# Side-chain choices for a nanobody against SoxZ

A protein surface built of strands and loops, with amides, hydroxyls and carboxylates mixed among nonpolar groups, poses a problem of balance. A binder must bury enough surface to hold on while compensating the polar groups it strips of water. Here a nanobody (VHH) faces that problem on the sulphur oxidation protein SoxZ domain-containing protein from Undibacterium.

Target sequence: MIAVTFKRQNDYLEMTLSIDNPFRDDSAVQAKSGKVNYRNFVQELSVTCNDRVLLSAQFNPGMASHPNLIFRSKHVLKKDNIKVEWLDNSGKTAIENFPVTI

Starting nanobody: EVQLVESGGGLVQPGGSLTLSCAASGSTSSISYMAWYRQAPGKKRELVAGITQEGIPTYMDSVKGRFTISRDNAKNSVYLQMNSLRAEDTAVYYCAARALTRRDRFKTYWGQGTLVTVSS

Structure prediction before any mutation:
């Protein structure tokens, strides 16, 4: 689960990206299914707006389960869309979209 | 700017074994994730196994216990040991690498593929 929050300044947008990965904390769900509990983690993450890369990050397997990333851009406007793409260590990919309302 | 070359495919009897190899060249320092995919005729390409830079493997359910992925970071190479092969493993196997480009974008690079045929 990825969340993005916004804080607008006069000439830039500050973005806080929070990763809440239930697969890292889903050992109870894995135990209910009878499967061995594997450690999944997001290993790659990119943030784009209008095909402009705002952030590219690589994570290691020792990373905390709830990382926060704070970054800024002068090029993100109200009604733009923030696209977050990620890849985990099992090869799973996802795209999540966060419209800018401020 | 990453090139991938697969080898080791061929014809094998059911129950047999093959080792696939993939060597990366070019801008290899940015490679984070390497994987084997396969595609049988008329089917979607599917992830078979992947391995992180740290050596953490992941397998699709149908190959667990039969296939082993490994990685040699010094040689920028990934290997797939395939044991107990079955007819349903017949496919073109593709090596893939994820890398960060010079423009800070992640990209998947693909090899040309190597054919594995398991005769019934």
């Amino acid at each position: 689960m990825i969340a993005v929050t916004f804080k607008r300044q006069n000439d830039y947008l500050e973005m806080t990206l929070s990763i809440d990965n239930p697969f890292r904390d889903d050992s109870a769900v894995q135990a209910k299914s009878g499967k061995v509990n594997y450690r999944n983690f997001v290993q790659e993450l990119s943030v784009t707006c209008n095909d402009r890369v705002l952030l590219s990050a690589q994570f290691n397997p020792g990373m905390a389960s709830h990382p926060n990333l704070i970054f800024r851009s002068k090029h993100v406007l109200k009604k733009d869309n923030i696209k977050v793409e990620w890849l985990d260590n099992s090869g799973k990919t996802a795209i999540e979209n966060f419209p800018v309302t401020i | 700017e990453v090139q991938l070359v697969e080898s080791g495919g061929g014809l094998v009897q059911p129950g047999g074994s093959l080792t696939l190899s993939c060597a990366a060249s070019g801008s290899t320092s940015s490679i984070s994730y390497m994987a084997w995919y396969r595609q049988a005729p008329g089917k979607k390409r599917e992830l078979v196994a992947g391995i992180t830079q740290e050596g953490i493997p992941t397998y699709m359910d149908s190959v667990k216990g039969r296939f082993t992925i490994s990685r040699d970071n010094a040689k920028n190479s990934v290997y797939l040991q395939m044991n107990s092969l079955r007819a349903e493993d017949t496919a073109v196997y593709y090596c893939a690498a994820r890398a960060l480009t010079r423009r800070d974008r992640f990209k998947t690079y693909w090899g040309q593929g190597t054919l594995v045929t398991v005769s019934s």

Every structure and every change in binding described here is computed, and none is measured. Residues are numbered sequentially along each chain, without an antibody numbering scheme. Each variant is made from the baseline, the best design so far, and compared with it.

## R98Y

Problem: The starting nanobody has no reliable pose on the target, so the partners of its CDR3 residue Arg98 are unknown. How does tyrosine fare there?

Solution: The variant ranks lower and is dropped. It exchanges a flexible cation for a neutral ring, but its pose is also uncertain, so no contact explains the result.

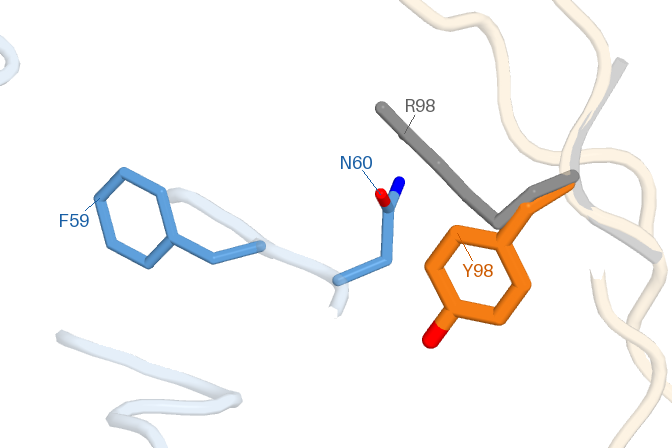
R98Y, with the old binder laid onto the new pose, shows the old side chain in gray, the new one in orange, and target Phe59 and Asn60 in blue. In every panel, a dashed line is a polar contact in that particular model; the description keeps to bonds found in a majority of the models.

## Y33H/R105S

Problem: Neither Tyr33 in the binder's CDR1 nor Arg105 in its CDR3 has known contacts. What follows when they become histidine and serine?

Solution: The pair is computed to be unfavorable, and the baseline stands. The complex remains ill defined, and the effect of the smaller ring cannot be separated from that of the lost charge.

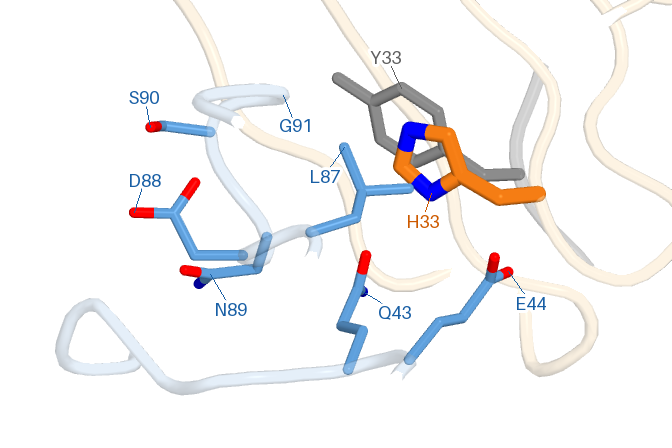
Y33H is shown with target Gln43, Glu44 and Leu87 through Gly91.

## Y33H

Problem: Binder Tyr33, its partners unknown, becomes histidine while Arg105 stays. Does this help or hurt?

Solution: It is expected to hurt, so tyrosine remains. No dependable pose shows why, but histidine here lowers the ranking even without the substitution at 105.

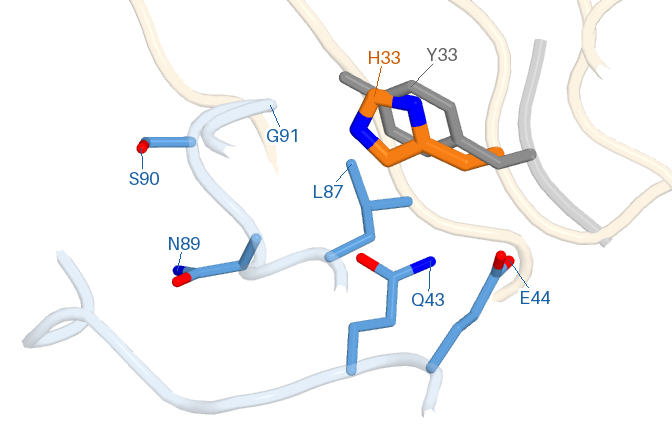
Y33H appears with target Gln43, Glu44, Leu87, Asn89, Ser90 and Gly91.

## Y33E/Q53K

Problem: Binder Tyr33 becomes glutamate and Gln53 in CDR2 becomes lysine. What do charges do at these two positions, where no contacts are established?

Solution: Predicted affinity falls, and neither is kept. The binder still cannot be placed with confidence. Loss of the aromatic ring or either new charge could be responsible.

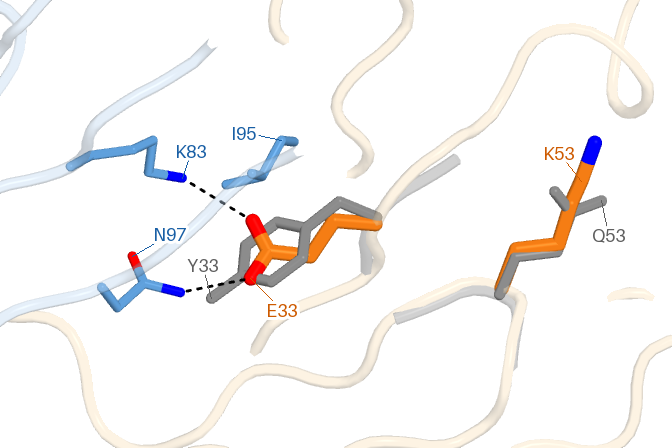
Y33E/Q53K is drawn with target Lys83, Ile95 and Asn97, the old binder laid onto the new pose.

## I56P

Problem: Ile56 in the binder's CDR2 has no assigned partner. How does proline compare?

Solution: Proline ranks worse and is set aside. It restricts the backbone and removes an amide hydrogen, which may disturb the loop, although the modelled complex is too uncertain to confirm this.

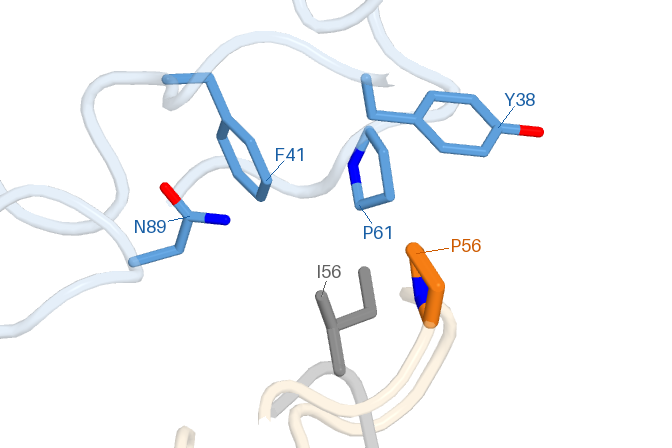
I56P is shown with target Tyr38, Phe41, Pro61 and Asn89.

## T58L

Problem: What happens when Thr58, another CDR2 residue with undetermined contacts, becomes leucine?

Solution: The substitution is computed to be unfavorable, and threonine stays. Leucine adds nonpolar bulk and removes a hydroxyl, but without a credible pose neither can be blamed.

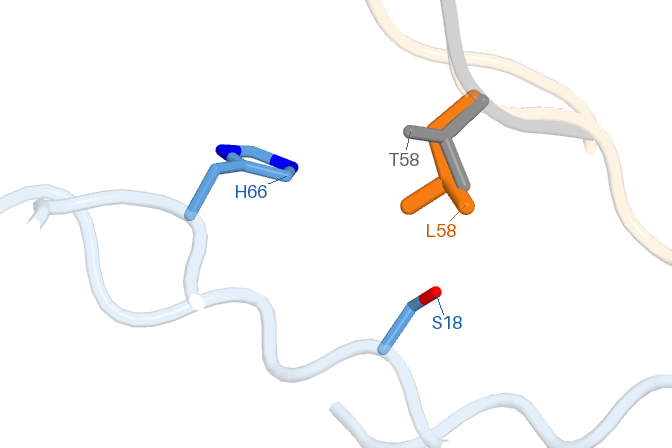
T58L appears with target Ser18 and His66, the old binder superimposed on the new pose.

## R98N

Problem: Binder Arg98, with no known partner, becomes the short, neutral asparagine. Which way does the prediction move?

Solution: Predicted affinity falls, leaving the baseline unchanged. The pose is unresolved. Since tyrosine also ranks lower, this position may prefer a long, flexible or positive side chain.

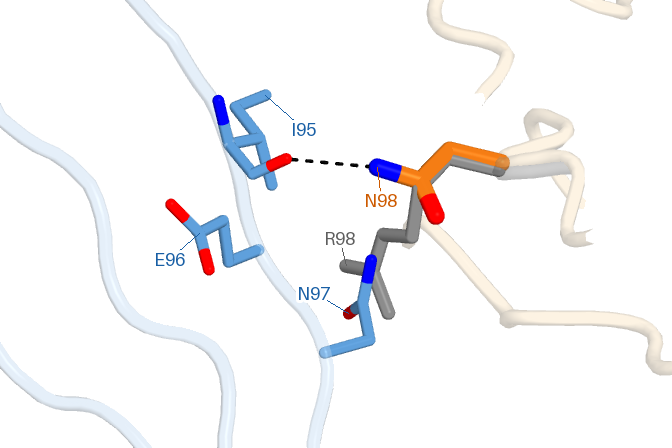
R98N is drawn with target Ile95, Glu96 and Asn97, the old binder laid onto the new pose.

## F106M

Problem: Phe106 in the binder's CDR3 has no defined contacts. How does methionine, also nonpolar but flexible, fare?

Solution: It ranks lower, and phenylalanine is retained. No trustworthy interface emerges, though the result suggests that nonpolar character alone is not enough here.

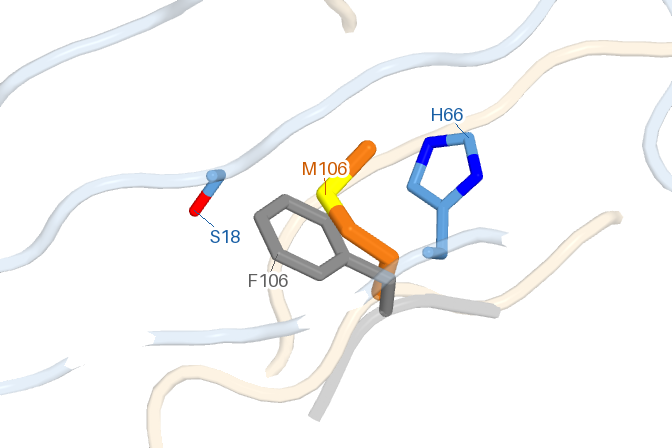
F106M is shown with target Ser18 and His66, the old binder overlaid on the new pose.

## T58D/A99S

Problem: Binder Thr58 becomes aspartate and Ala99 in CDR3 becomes serine. Neither original residue has known partners. What does the added polarity do?

Solution: Together the substitutions are expected to hurt, and both are discarded. The placement stays doubtful, and the cost cannot be assigned to either one.

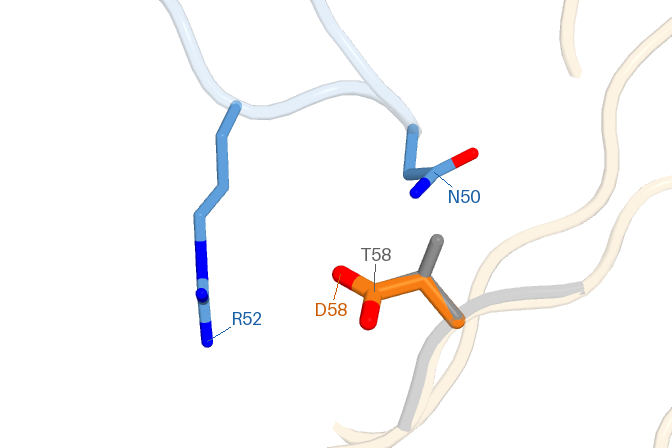
T58D appears with target Asn50 and Arg52, the old binder laid onto the new pose.

## F106V

Problem: Binder Phe106, its contacts undetermined, becomes the small, branched valine. How does the variant rank?

Solution: It ranks worse and is dropped, again without a reliable pose. Taken with methionine, valine suggests that the size or flat face of the ring matters.

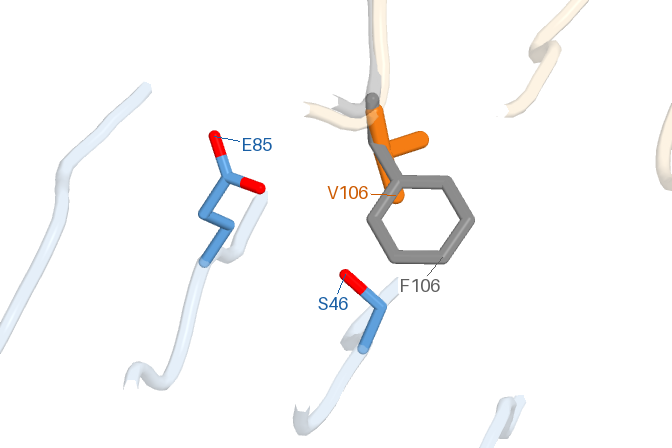
F106V is drawn with target Ser46 and Glu85, the old binder superimposed on the new pose.

## Y33W

Problem: Binder Tyr33, with no established contacts, becomes tryptophan. What is the effect of a larger ring system in CDR1?

Solution: Predicted affinity rises, and this variant becomes the baseline. The complex now has a well-defined pose, in which Trp33 rests against target Gln43 and Gly91 and forms a hydrogen bond to the backbone of Asn89. Glycine leaves the target's main chain exposed, so a broad indole can plausibly cover it while offering a hydrogen-bond donor. The smaller tyrosine and histidine may be unable to do both.

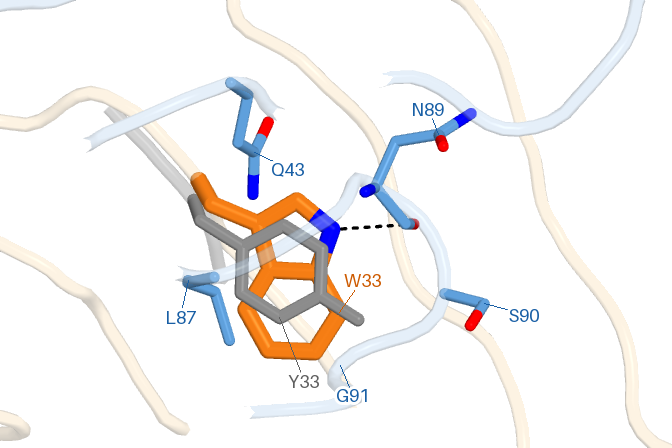
Y33W is shown with target Gln43, Leu87, Asn89, Ser90 and Gly91.

## I56V/R98K

Problem: Binder Ile56 lies against target Phe41 and Pro61, while binder Arg98 forms a salt bridge with target Glu44 and touches Leu87. How do valine and lysine fare in their places?

Solution: The pair ranks higher, and both join Trp33 in the baseline. Val56 keeps the isoleucine's partners and adds target Tyr38. Lys98 lacks the salt bridge but lies along target Leu87 and Gly91.

The whole binder also shifts. Its Ser32 gains a backbone hydrogen bond to target Gln43, its Thr52 meets that same glutamine, and its Trp33 reaches target Ser90. In exchange, binder Glu54 leaves target Pro61, and hydrogen bonds from binder Asp104 to target Ser56 and from binder Arg105 to target Asp51 are lost. Slightly smaller side chains may let the surfaces settle together better, but neither substitution can be credited alone.

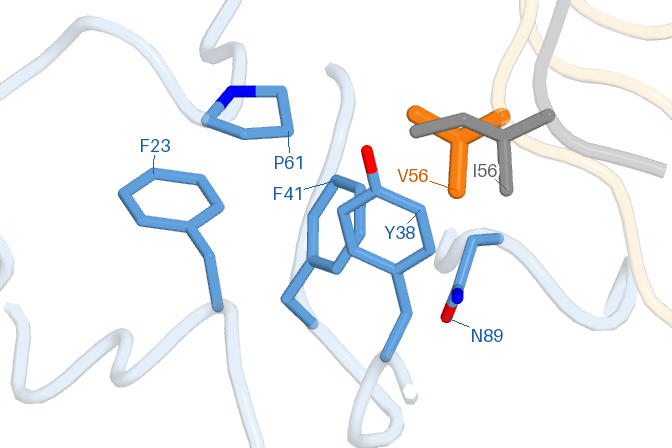
I56V appears with target Phe23, Tyr38, Phe41, Pro61 and Asn89.

## K98W

Problem: Binder Lys98 contacts target Leu87 and Gly91. What does tryptophan do against this patch?

Solution: The variant ranks far lower, so lysine stays. The binder no longer has a dependable pose. Its Trp33 already sits on target Gly91 in the baseline, and a second indole may crowd that spot. The lost charge could also matter, as tyrosine and asparagine at 98 suggest.

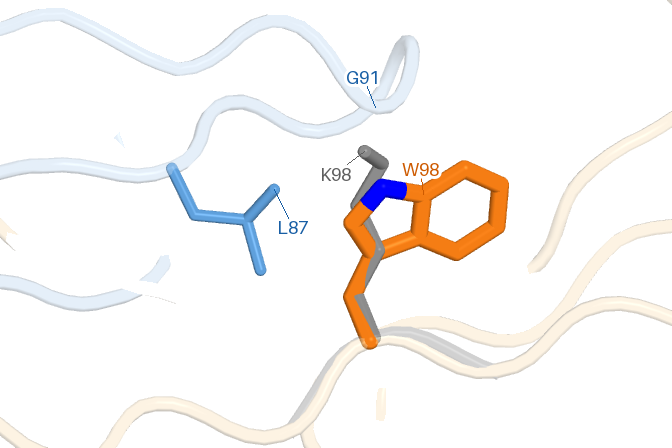
K98W is drawn with target Leu87 and Gly91, the variant laid onto the earlier design's pose.

## D104G

Problem: Asp104 in the binder's CDR3 hydrogen-bonds to target Ser46 and leans on Thr48. What happens when glycine replaces it?

Solution: The substitution is computed to be strongly favorable and is carried forward. Gly104 bonds to target Ser46 through its backbone, and the Thr48 contact disappears. Glycine may let the loop adopt a shape that fits the target strand better. It also removes a carboxylate that is costly to dehydrate, facing a surface that already carries Glu44, Asp51 and Glu85, which may contribute.

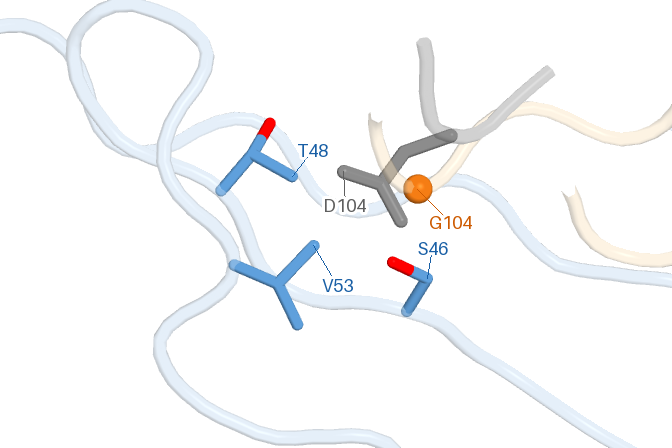
D104G is shown with target Ser46, Thr48 and Val53.

## E54G/R103G

Problem: Glu54 in the binder's CDR2 rests on target Asn60, and Arg103 in CDR3 only grazes target Thr48, Asp51 and Val53. What if both become glycine?

Solution: Predicted affinity is about the same, and the baseline is kept. Gly54 just brushes Asn60, as Gly103 does Thr48 and Val53. Binder Arg105 gains a salt bridge with target Glu85 but also approaches the positive target Lys83. The two removed side chains may contribute little, or the gains and losses may cancel.

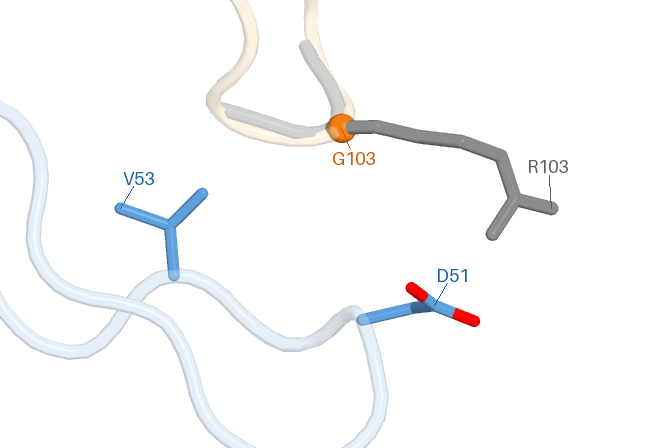
R103G appears with target Asp51 and Val53.

## W33H/T52Q

Problem: Binder Trp33 covers target Gln43, Ser90 and Gly91 and bonds to the Asn89 backbone. Binder Thr52, in CDR2, touches Gln43 and Asn89. How do histidine at 33 and glutamine at 52 compare?

Solution: Predicted affinity falls sharply, and neither is adopted. The pose becomes uncertain. Losing the indole is a likely cause, in line with the other variants at 33, but the longer glutamine may also interfere.

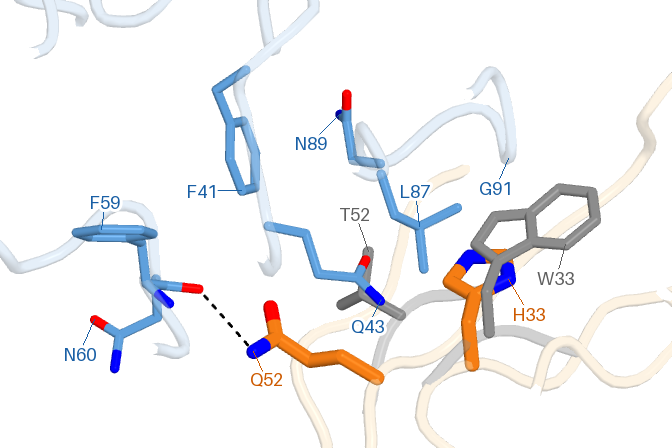
W33H/T52Q is drawn with target Phe41, Gln43, Phe59, Asn60, Leu87, Asn89 and Gly91.

## T58N

Problem: Binder Thr58 hydrogen-bonds to the backbone of target Asn89 and sits against Ser90. How does asparagine fare?

Solution: It ranks about level with the baseline, which keeps threonine. Asn58 retains the Ser90 contact without the hydrogen bond, so that bond seems dispensable. Since leucine ranks lower in the starting design, a small, neutral polar residue may be what suits this position.

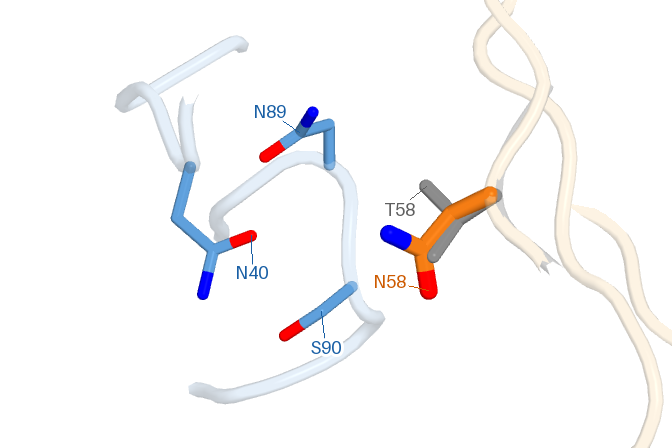
T58N is shown with target Asn40, Asn89 and Ser90.

## Y33W/I56V/R98K/D104G

The best design overall carries these substitutions. It ranks far higher than the starting nanobody and has a confidently predicted interface.

Final nanobody: EVQLVESGGGLVQPGGSLTLSCAASGSTSSISWMAWYRQAPGKKRELVAGITQEGVPTYMDSVKGRFTISRDNAKNSVYLQMNSLRAEDTAVYYCAAKALTRRGRFKTYWGQGTLVTVSS

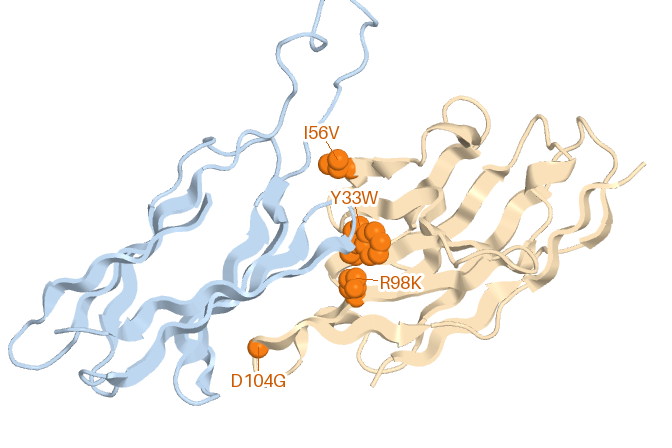
The whole final complex shows the target in pale blue and the binder in pale orange, with side chains that differ from the start as orange spheres.

## What this target wants from a binder

The predictions favor tryptophan at binder position 33, spread over target Gln43 and the loop from Asn89 to Gly91. Small polar binder residues surround it: Ser32 bonds to target Gln43 and Glu44, Thr52 touches Gln43 and Asn89, and either threonine or asparagine at 58 meets Ser90. Elsewhere in CDR2, Gln53 bonds to target Gln58.

Valine at 56 and lysine at 98 are favored as a pair. The first offers a compact nonpolar group to target Tyr38, Phe41 and Pro61, and the second lays a slender, positively tipped chain along target Leu87 and Gly91.

Along the target's strands, the predictions strongly favor glycine over aspartate at binder position 104, with its backbone bonded to target Ser46, which binder Leu100 also touches. They favor phenylalanine at 106, where it contacts target Glu44, Glu85, Trp86, Leu87 and Thr93 and makes a backbone hydrogen bond to Glu85. The side chains of binder Glu54 and Arg103 can be removed together with little predicted effect.

The choices to avoid, by these predictions, are histidine at 33 and aromatic residues or asparagine at 98. Proline at 56, leucine at 58, and methionine or valine at 106 are also disfavored, though that evidence comes only from designs without a reliable pose.